Mutating an antibody Fv against a Fusobacterium Smr domain

The starting design was an antibody Fv that sat across a helix, a pair of strands and the neighbouring loops of an Smr domain from Fusobacterium. Nothing here was measured: every structure and every verdict on binding is a computed prediction.

Target sequence: MYNEIDLHHMNFDDALKVFIRKYNLLYKQGHRKEIMVIHGYGSKFLDSKPVIRTKIRAYFLRNKECVKMRLDMNPGITYVMPLKPLPIPRKNKR

Starting design: VH: QVQLVQSGGGVVQPGRSLKLSCLASGYKLRDHNMNWVKQRPGRGLEWIGRIIAEVGSIHYNQDFKDRFTISRDKSKNTLYLQMNSLRPEDTAVYYCARESYRGFIDWGQGTLVTVSS VL: DIQMTQSPSTLSASVGDRVTITCKASENVYYALSWYQQKPGKAPKLLIYGASTLQTGVPSRFSGSGSGTDFTLTISSLQPDDFATYYCGQSYGSPSTFGQGTKVEVK

Predicted structure:
Amino acid sequence: MYNEIDLHHMNFDDALKVFIRKYNLLYKQGHRKEIMVIHGYGSKFLDSKPVIRTKIRAYFLRNKECVKMRLDMNPGITYVMPLKPLPIPRKNKR
Amino acid sequence: QVQLVQSGGGVVQPGRSLKLSCLASGYKLRDHNMNWVKQRPGRGLEWIGRIIAEVGSIHYNQDFKDRFTISRDKSKNTLYLQMNSLRPEDTAVYYCARESYRGFIDWGQGTLVTVSS
Amino acid sequence: DIQMTQSPSTLSASVGDRVTITCKASENVYYALSWYQQKPGKAPKLLIYGASTLQTGVPSRFSGSGSGTDFTLTISSLQPDDFATYYCGQSYGSPSTFGQGTKVEVK
Repeated sequence: MYNEIDLHHMNFDDALKVFIRKYNLLYKQGHRKEIMVIHGYGSKFLDSKPVIRTKIRAYFLRNKECVKMRLDMNPGITYVMPLKPLPIPRKNKR
Repeated sequence: QVQLVQSGGGVVQPGRSLKLSCLASGYKLRDHNMNWVKQRPGRGLEWIGRIIAEVGSIHYNQDFKDRFTISRDKSKNTLYLQMNSLRPEDTAVYYCARESYRGFIDWGQGTLVTVSS
Repeated sequence: DIQMTQSPSTLSASVGDRVTITCKASENVYYALSWYQQKPGKAPKLLIYGASTLQTGVPSRFSGSGSGTDFTLTISSLQPDDFATYYCGQSYGSPSTFGQGTKVEVK
């Protein structure tokens, strides 16, 4: 049984905020099992639109001290093992 | 158990407005994308728009964007569809639906809107 | 927008028949395809998601197959409760789009 974080139909900036908040909540609650991250299949176009799959996987790779990424055969899903809480980004204009 | 209970429909004249309600129970609205779907009599399903789970951003089918507004009240766990400048072709059953990556996993019972002179 | 095309539009069948409904997407939706059943006066009900996974409580006579652009719903032995209209819907892109429906009616 996996914990799930469903991010489909979100743009990347929103998906990342939601992911970090839900991830840290699970971590605070003592959940240490793999988390199934549902980001969808994404677009094949990389010209002008962000691909949520590509960007969120890159985020996981940049944060290896906090999460250990495991790819799934289903391209709409990525698994992460929680190692540490994630830092809260401060990208809001307020 | 999840339930979506709809209200607010009826018979109205062209040019008038209606606000449809969809009361959710068994889960919090903020945890799932919520959708409105139109079905004209004897016709198929037409997606109107969605409000994104926690984020609250709203995506519309361009055909409805100018006259229809989706909103929610998290404290009442209720989703709304505001329909303005109603036309005879808006005569339909309107469904609210809870979304997951599996698709539309729960549906309200539908609300009939009839627009006639 | 991703167009979903079902065939046939109407299908006459008898109890016990094997029923096959097809759905074609105008572009690759991978496995993000769901099937819904709708009876007159009722809301649609999710039958199958991820192209081939049965939703909880759905009888095993229902099955789904396909990926990419071509998908099939099969009812292995039609029962009286299965006379209804069936829709495919894709969950890959936005806007969400549905096939036009296939009405399965008594022969």

Binder residues carry H: for the heavy chain or L: for the light chain and are numbered sequentially along each, not by an antibody scheme. Residues without a prefix belong to the target, so H8 is a target histidine.

CDR-H2 faced the target helix, where H:V55 lay against D14 and H:E54 against V18 and R21, forming a salt bridge with the arginine. H:R30 sat close to the like charge of R21. Around the target's histidine loop, H:N33 and H:S100 hydrogen-bonded to H8 and H:E99 to H9, while H:R50 rested on H9 and H:I52 on H9 and M10. H:Y101 reached the strands, covering I38 and bonding through its backbone to D6. The light chain met Y41 and G42.

The first design was H:R50N/H:V55P/L:Y30F. The original residues touched H9, D14 and Y41, respectively. It was a poorer predicted binder than the start, and the complex could not be modelled reliably. Shortening the arginine may have removed support for H9, or proline may have strained CDR-H2, but the effects could not be separated.

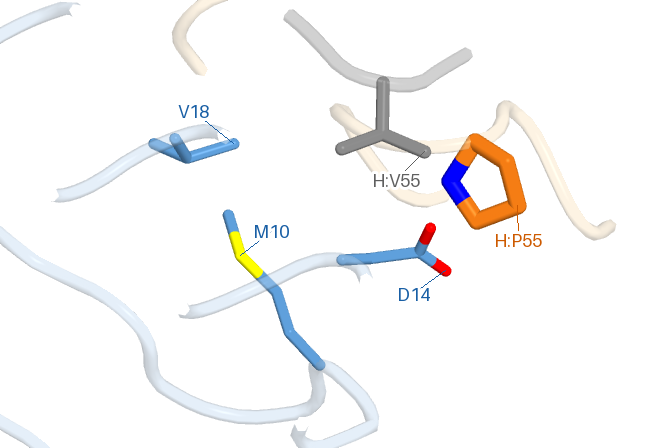
H:V55P is shown near M10, D14 and V18, with the old side chain gray, the new one orange and target residues blue. These views use one predicted model apiece and draw its polar contacts as dashes; some don't hold up in repeat predictions, and the text doesn't count them.

H:D31W/H:S57T/L:Y92R/L:G93S was also made from the start. H:D31 had no stable contact, H:S57 grazed D14, L:Y92 lay against Y41 and G42, and L:G93 brushed H9. Computed binding went up, and this became the best design so far. H:W31 made a backbone hydrogen bond to K22, H:T57 bonded to D14, and L:R92 bonded to the backbone of G42, while L:S93 only skimmed H9 and S43. H:R30 also no longer crowded R21. The added hydrogen bonds and reduced repulsion probably helped, though no single mutation could be credited.

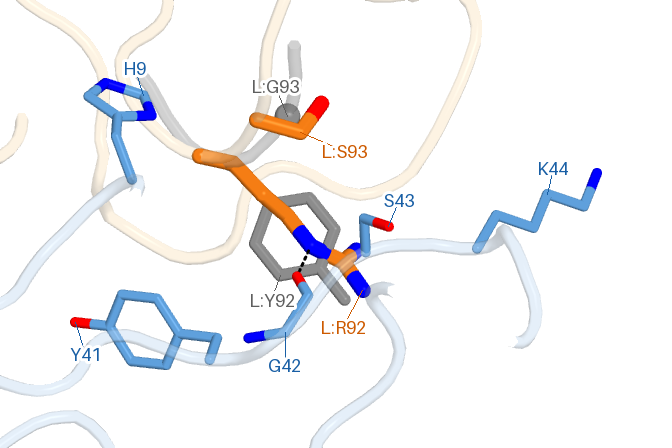
L:Y92R and L:G93S are shown with H9 and the Y41 to K44 stretch.

On that background, H:W31V/L:Y30N/L:R92G/L:S93G replaced the residues bonded to K22 and G42, along with the tyrosine on Y41 and the serine near H9 and S43. It scored below the best design so far. L:N30 still met Y41, but H:V31 had no lasting contact and the glycines only brushed the target. Losing the bonds to K22 and G42 was a plausible cause.

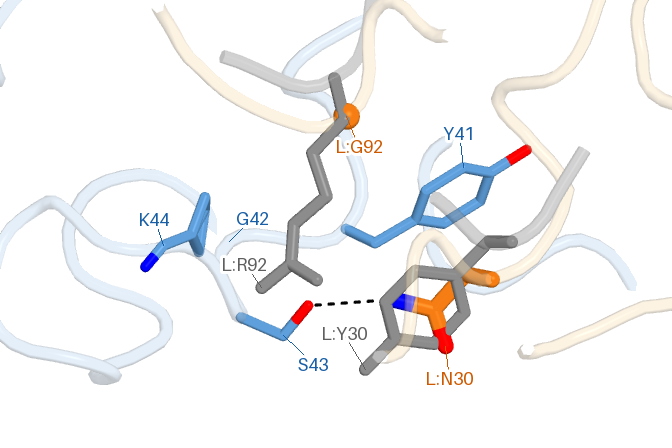
L:R92G and L:Y30N are shown beside Y41, G42, S43 and K44.

Next came H:V55T/H:S100Q/L:Y31T/L:S94G. H:V55 now lay against D14, K17 and V18, and the backbone of H:S100 bonded to H8. L:Y31 and L:S94 made only glancing contact with Y41 and H9. The combination was predicted to be very damaging, and it yielded no trustworthy binding geometry. A hydroxyl in place of a valine methyl may have suited the helix poorly, or glutamine may have crowded H8.

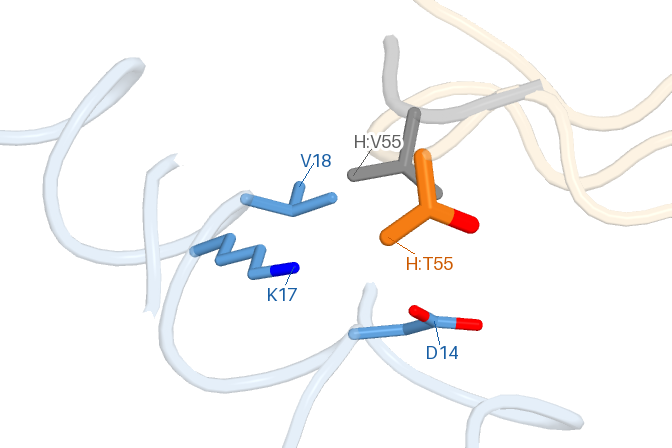
H:V55T is shown with D14, K17 and V18, with the variant laid onto the earlier design's pose.

L:R92G alone removed the arginine that bonded to the G42 backbone. Computed binding went down. Glycine held no stable contact, and H:Y101 lost a contact with H8 that it had gained earlier. This suggested that the arginine helped anchor the light chain in this pose, although the added flexibility of glycine could also have mattered.

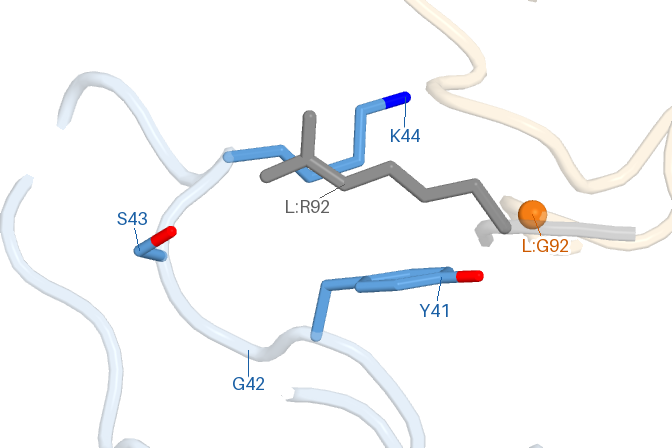
L:R92G is shown next to Y41, G42, S43 and K44.

H:N33P replaced the CDR-H1 asparagine that hydrogen-bonded to the backbone of H8. The result was a far better predicted binder and became the best design so far. Proline itself only grazed H8, but H:W31 now settled against V18 and R21. H:E99 shifted its packing from H8 to H9, while H:E54 lost contact with K22 and H:Y101 with M36. Proline restricts the backbone, so it may have held CDR-H1 in a shape that presented the tryptophan to the helix. A hydrogen bond can be worth giving up when a neighbour then fits better.

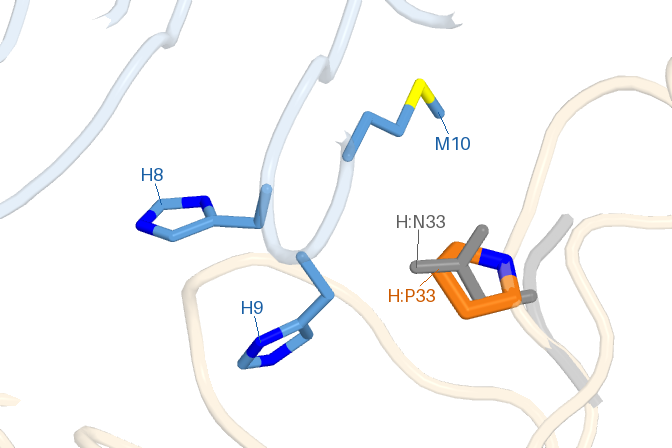
H:N33P is shown beside H8, H9 and M10.

H:A53V/L:S91G/L:S94I was built on the proline design. Of the old residues, only L:S91 reached the target, brushing H9. The set was predicted to be advantageous and was carried forward. The backbone of L:G91 hydrogen-bonded to H9, and L:I94 lay against that histidine, while H:V53 made no stable contact. H:R50 traded its packing on H9 for a bond to the H9 backbone, and H:E99 moved over to bond with H8. Glycine may have made room for a closer approach while isoleucine gave the histidine ring a nonpolar surface, but neither was tested alone.

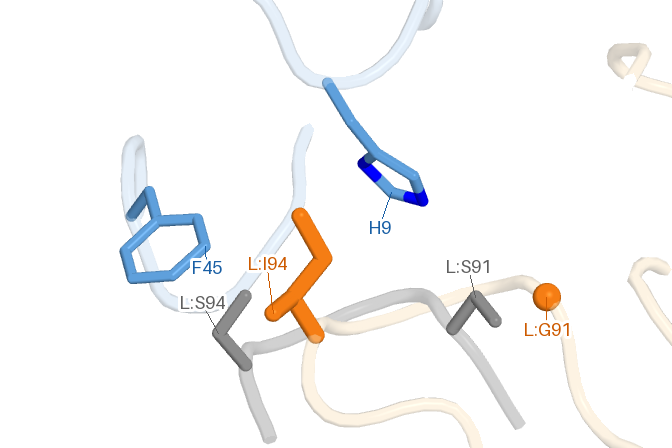
L:S94I and L:S91G are shown with H9 and F45.

H:W31L changed a tryptophan that by now spread across V18, R21, K22 and L25. It scored far below the best design so far. Leucine was left with just a backbone hydrogen bond to K22. Hydrophobicity alone was evidently not enough: the broad indole ring could probably span both the aliphatic residues and the nonpolar stems of arginine and lysine, which leucine, like valine earlier, was too small to do.

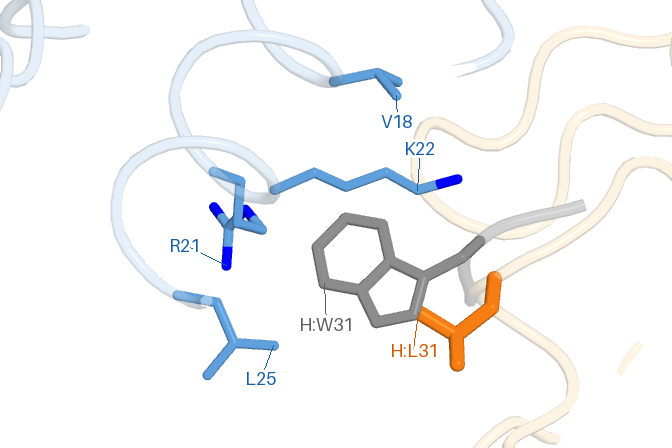
H:W31L is shown against V18, R21, K22 and L25.

L:Y30N altered a CDR-L1 tyrosine that no longer had any stable contact with the target. It was predicted to be tolerated, with no clear gain, and was not kept. Asparagine made no contact either, which likely explained the indifference. A salt bridge from H:R102 to E4 disappeared without evident cost.

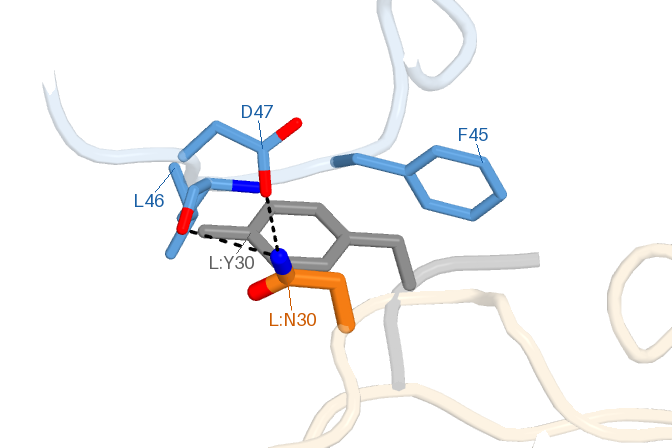
L:Y30N is shown with F45, L46 and D47.

H:I58K put a charge at a CDR-H2 position where isoleucine did not engage the target. Computed binding stayed about the same, so the best design so far stood. Lysine also stayed clear of the target, presumably leaving its charge in solvent.

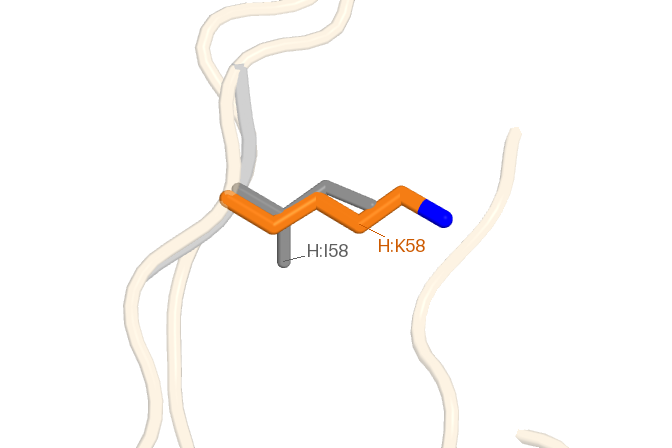
H:I58K is shown, with no target residue close enough to be drawn.

H:I58K/L:V29I/L:Y30N combined those mutations with another at a position lacking target contact. The trio was predicted to be harmless but no improvement, and it was set aside. None of the new residues engaged the target, consistent with their lying outside the working interface.

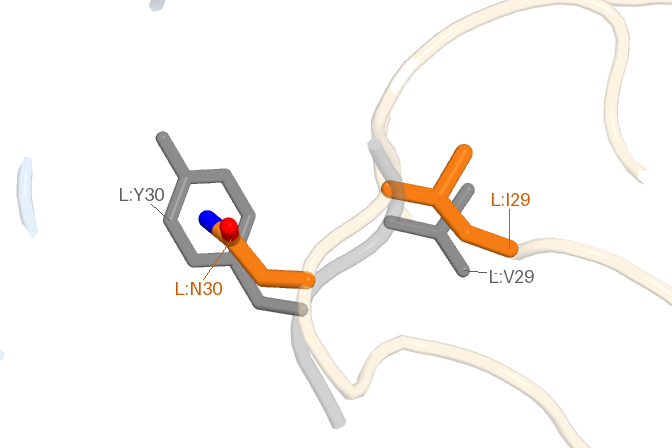
L:Y30N and L:V29I are shown, with no target residue near enough to appear.

In H:T57S/H:S100D/H:Y101D/L:S93G, the outgoing H:T57 bonded to D14, H:S100 skimmed D6 and H8, and L:S93 rested on K44. H:Y101 lay against D6 and I38 and bonded to D6 through its backbone. This was a much poorer predicted binder, with no dependable model of the complex. The aspartates would have brought negative charge toward E4 and D6 while removing the ring over I38, a likely but unisolated cause.

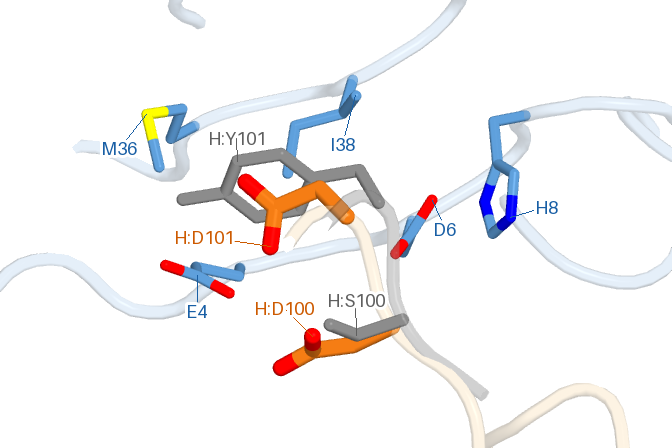
H:Y101D and H:S100D are shown near E4, D6, H8, M36 and I38, with the variant laid onto the earlier design's pose.

H:Y101Q/L:E27T/L:S93I changed the same tyrosine on D6 and I38, a glutamate with no target contact, and the serine on K44. It was predicted to be harmful. H:Q101 kept the backbone bond to D6 and the contact with I38 but no longer packed against D6. L:I93 met F45 instead of K44, and L:T27 remained out of contact. Glutamine may have been an incomplete substitute for the flat ring, though the isoleucine could have shared the blame.

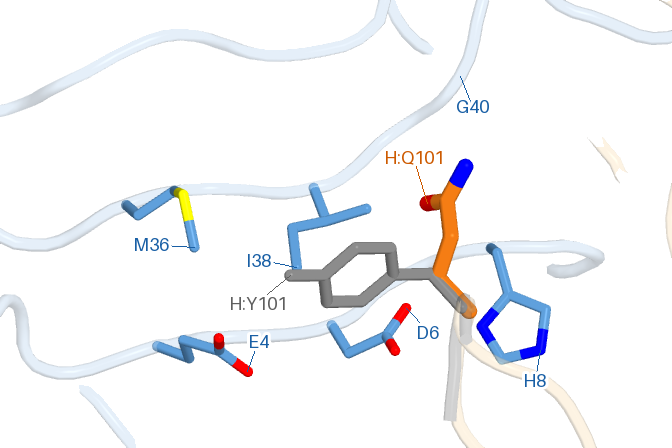
H:Y101Q is shown among E4, D6, H8, M36, I38 and G40.

H:T57F/H:Y101E/L:G91A/L:S93D replaced residues that contacted D14, the D6 and I38 patch, H9 and K44, respectively. Computed binding fell steeply, and the Fv could not be placed with confidence. Phenylalanine could not have supplied threonine's side-chain hydrogen bond, glutamate may have been repelled by E4 and D6, and alanine may have crowded H9.

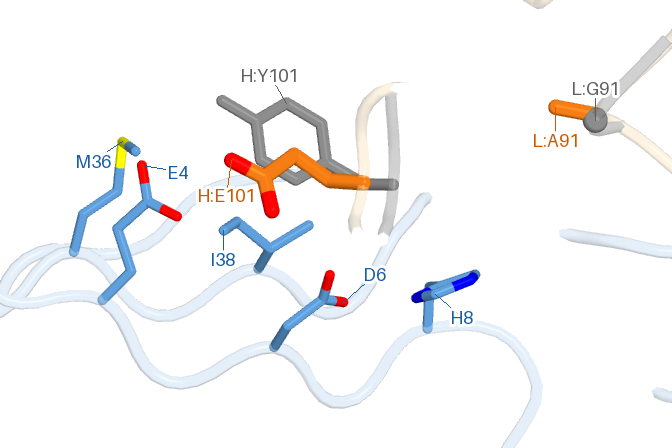
H:Y101E and L:G91A are shown with E4, D6, H8, M36 and I38, with the variant laid onto the earlier design's pose.

H:I52E/H:E99D/H:Y101V changed the isoleucine against M10, the glutamate bonded to H8 and the tyrosine on D6 and I38. It scored far below the best design so far, and its binding mode was uncertain. Plausibly, a charge was unwelcome against methionine, aspartate was too short to hold H8, or valine covered too little of the strands.

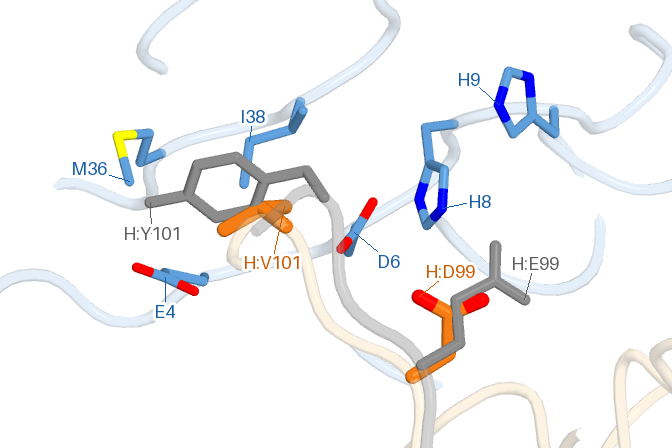
H:Y101V and H:E99D are shown near E4, D6, H8, H9, M36 and I38, with the variant laid onto the earlier design's pose.

The best design overall therefore carried H:D31W/H:N33P/H:A53V/H:S57T and L:S91G/L:Y92R/L:G93S/L:S94I. It was a far better predicted binder than the start, with a confidently modelled interface, although framework residue H:K74 sat near the like charge of R21.

Final design: VH: QVQLVQSGGGVVQPGRSLKLSCLASGYKLRWHPMNWVKQRPGRGLEWIGRIIVEVGTIHYNQDFKDRFTISRDKSKNTLYLQMNSLRPEDTAVYYCARESYRGFIDWGQGTLVTVSS VL: DIQMTQSPSTLSASVGDRVTITCKASENVYYALSWYQQKPGKAPKLLIYGASTLQTGVPSRFSGSGSGTDFTLTISSLQPDDFATYYCGQGRSIPSTFGQGTKVEVK

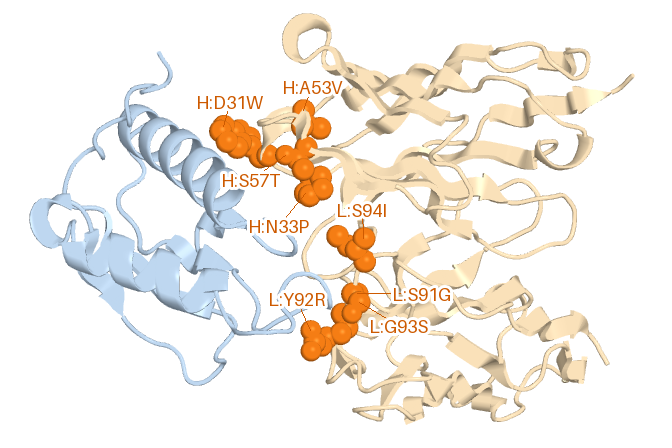
The whole final complex is shown with the target pale blue, the binder pale orange and the side chains that differ from the start as orange spheres.

For this target, the predictions favored a broad aromatic residue at H:31 over V18, R21, K22 and L25, supported by proline at H:33. These had the clearest evidence from single mutations. Along the same helix, the best model used an acidic H:E54 for R21, a small nonpolar H:V55 against D14 and K17, and the hydroxyl of H:T57 for D14. It surrounded the histidine loop with hydrogen bonds from H:E99, H:R50 and the L:G91 backbone, plus nonpolar packing from L:I94 on H9 and H:I52 on M10. On the strands it kept H:Y101 over D6 and I38, with H:R102 paired to E4. Arginine was favored over glycine at L:92, although that was tested in an earlier pose and its bond to G42 was absent from the final model.

The predictions argued against smaller side chains at H:31. They also disfavored replacing H:Y101 or bringing acidic residues toward E4 and D6, though those changes always came with other mutations. The substitutions tried away from the final interface, at H:58, L:29 and L:30, neither helped nor hurt computed binding.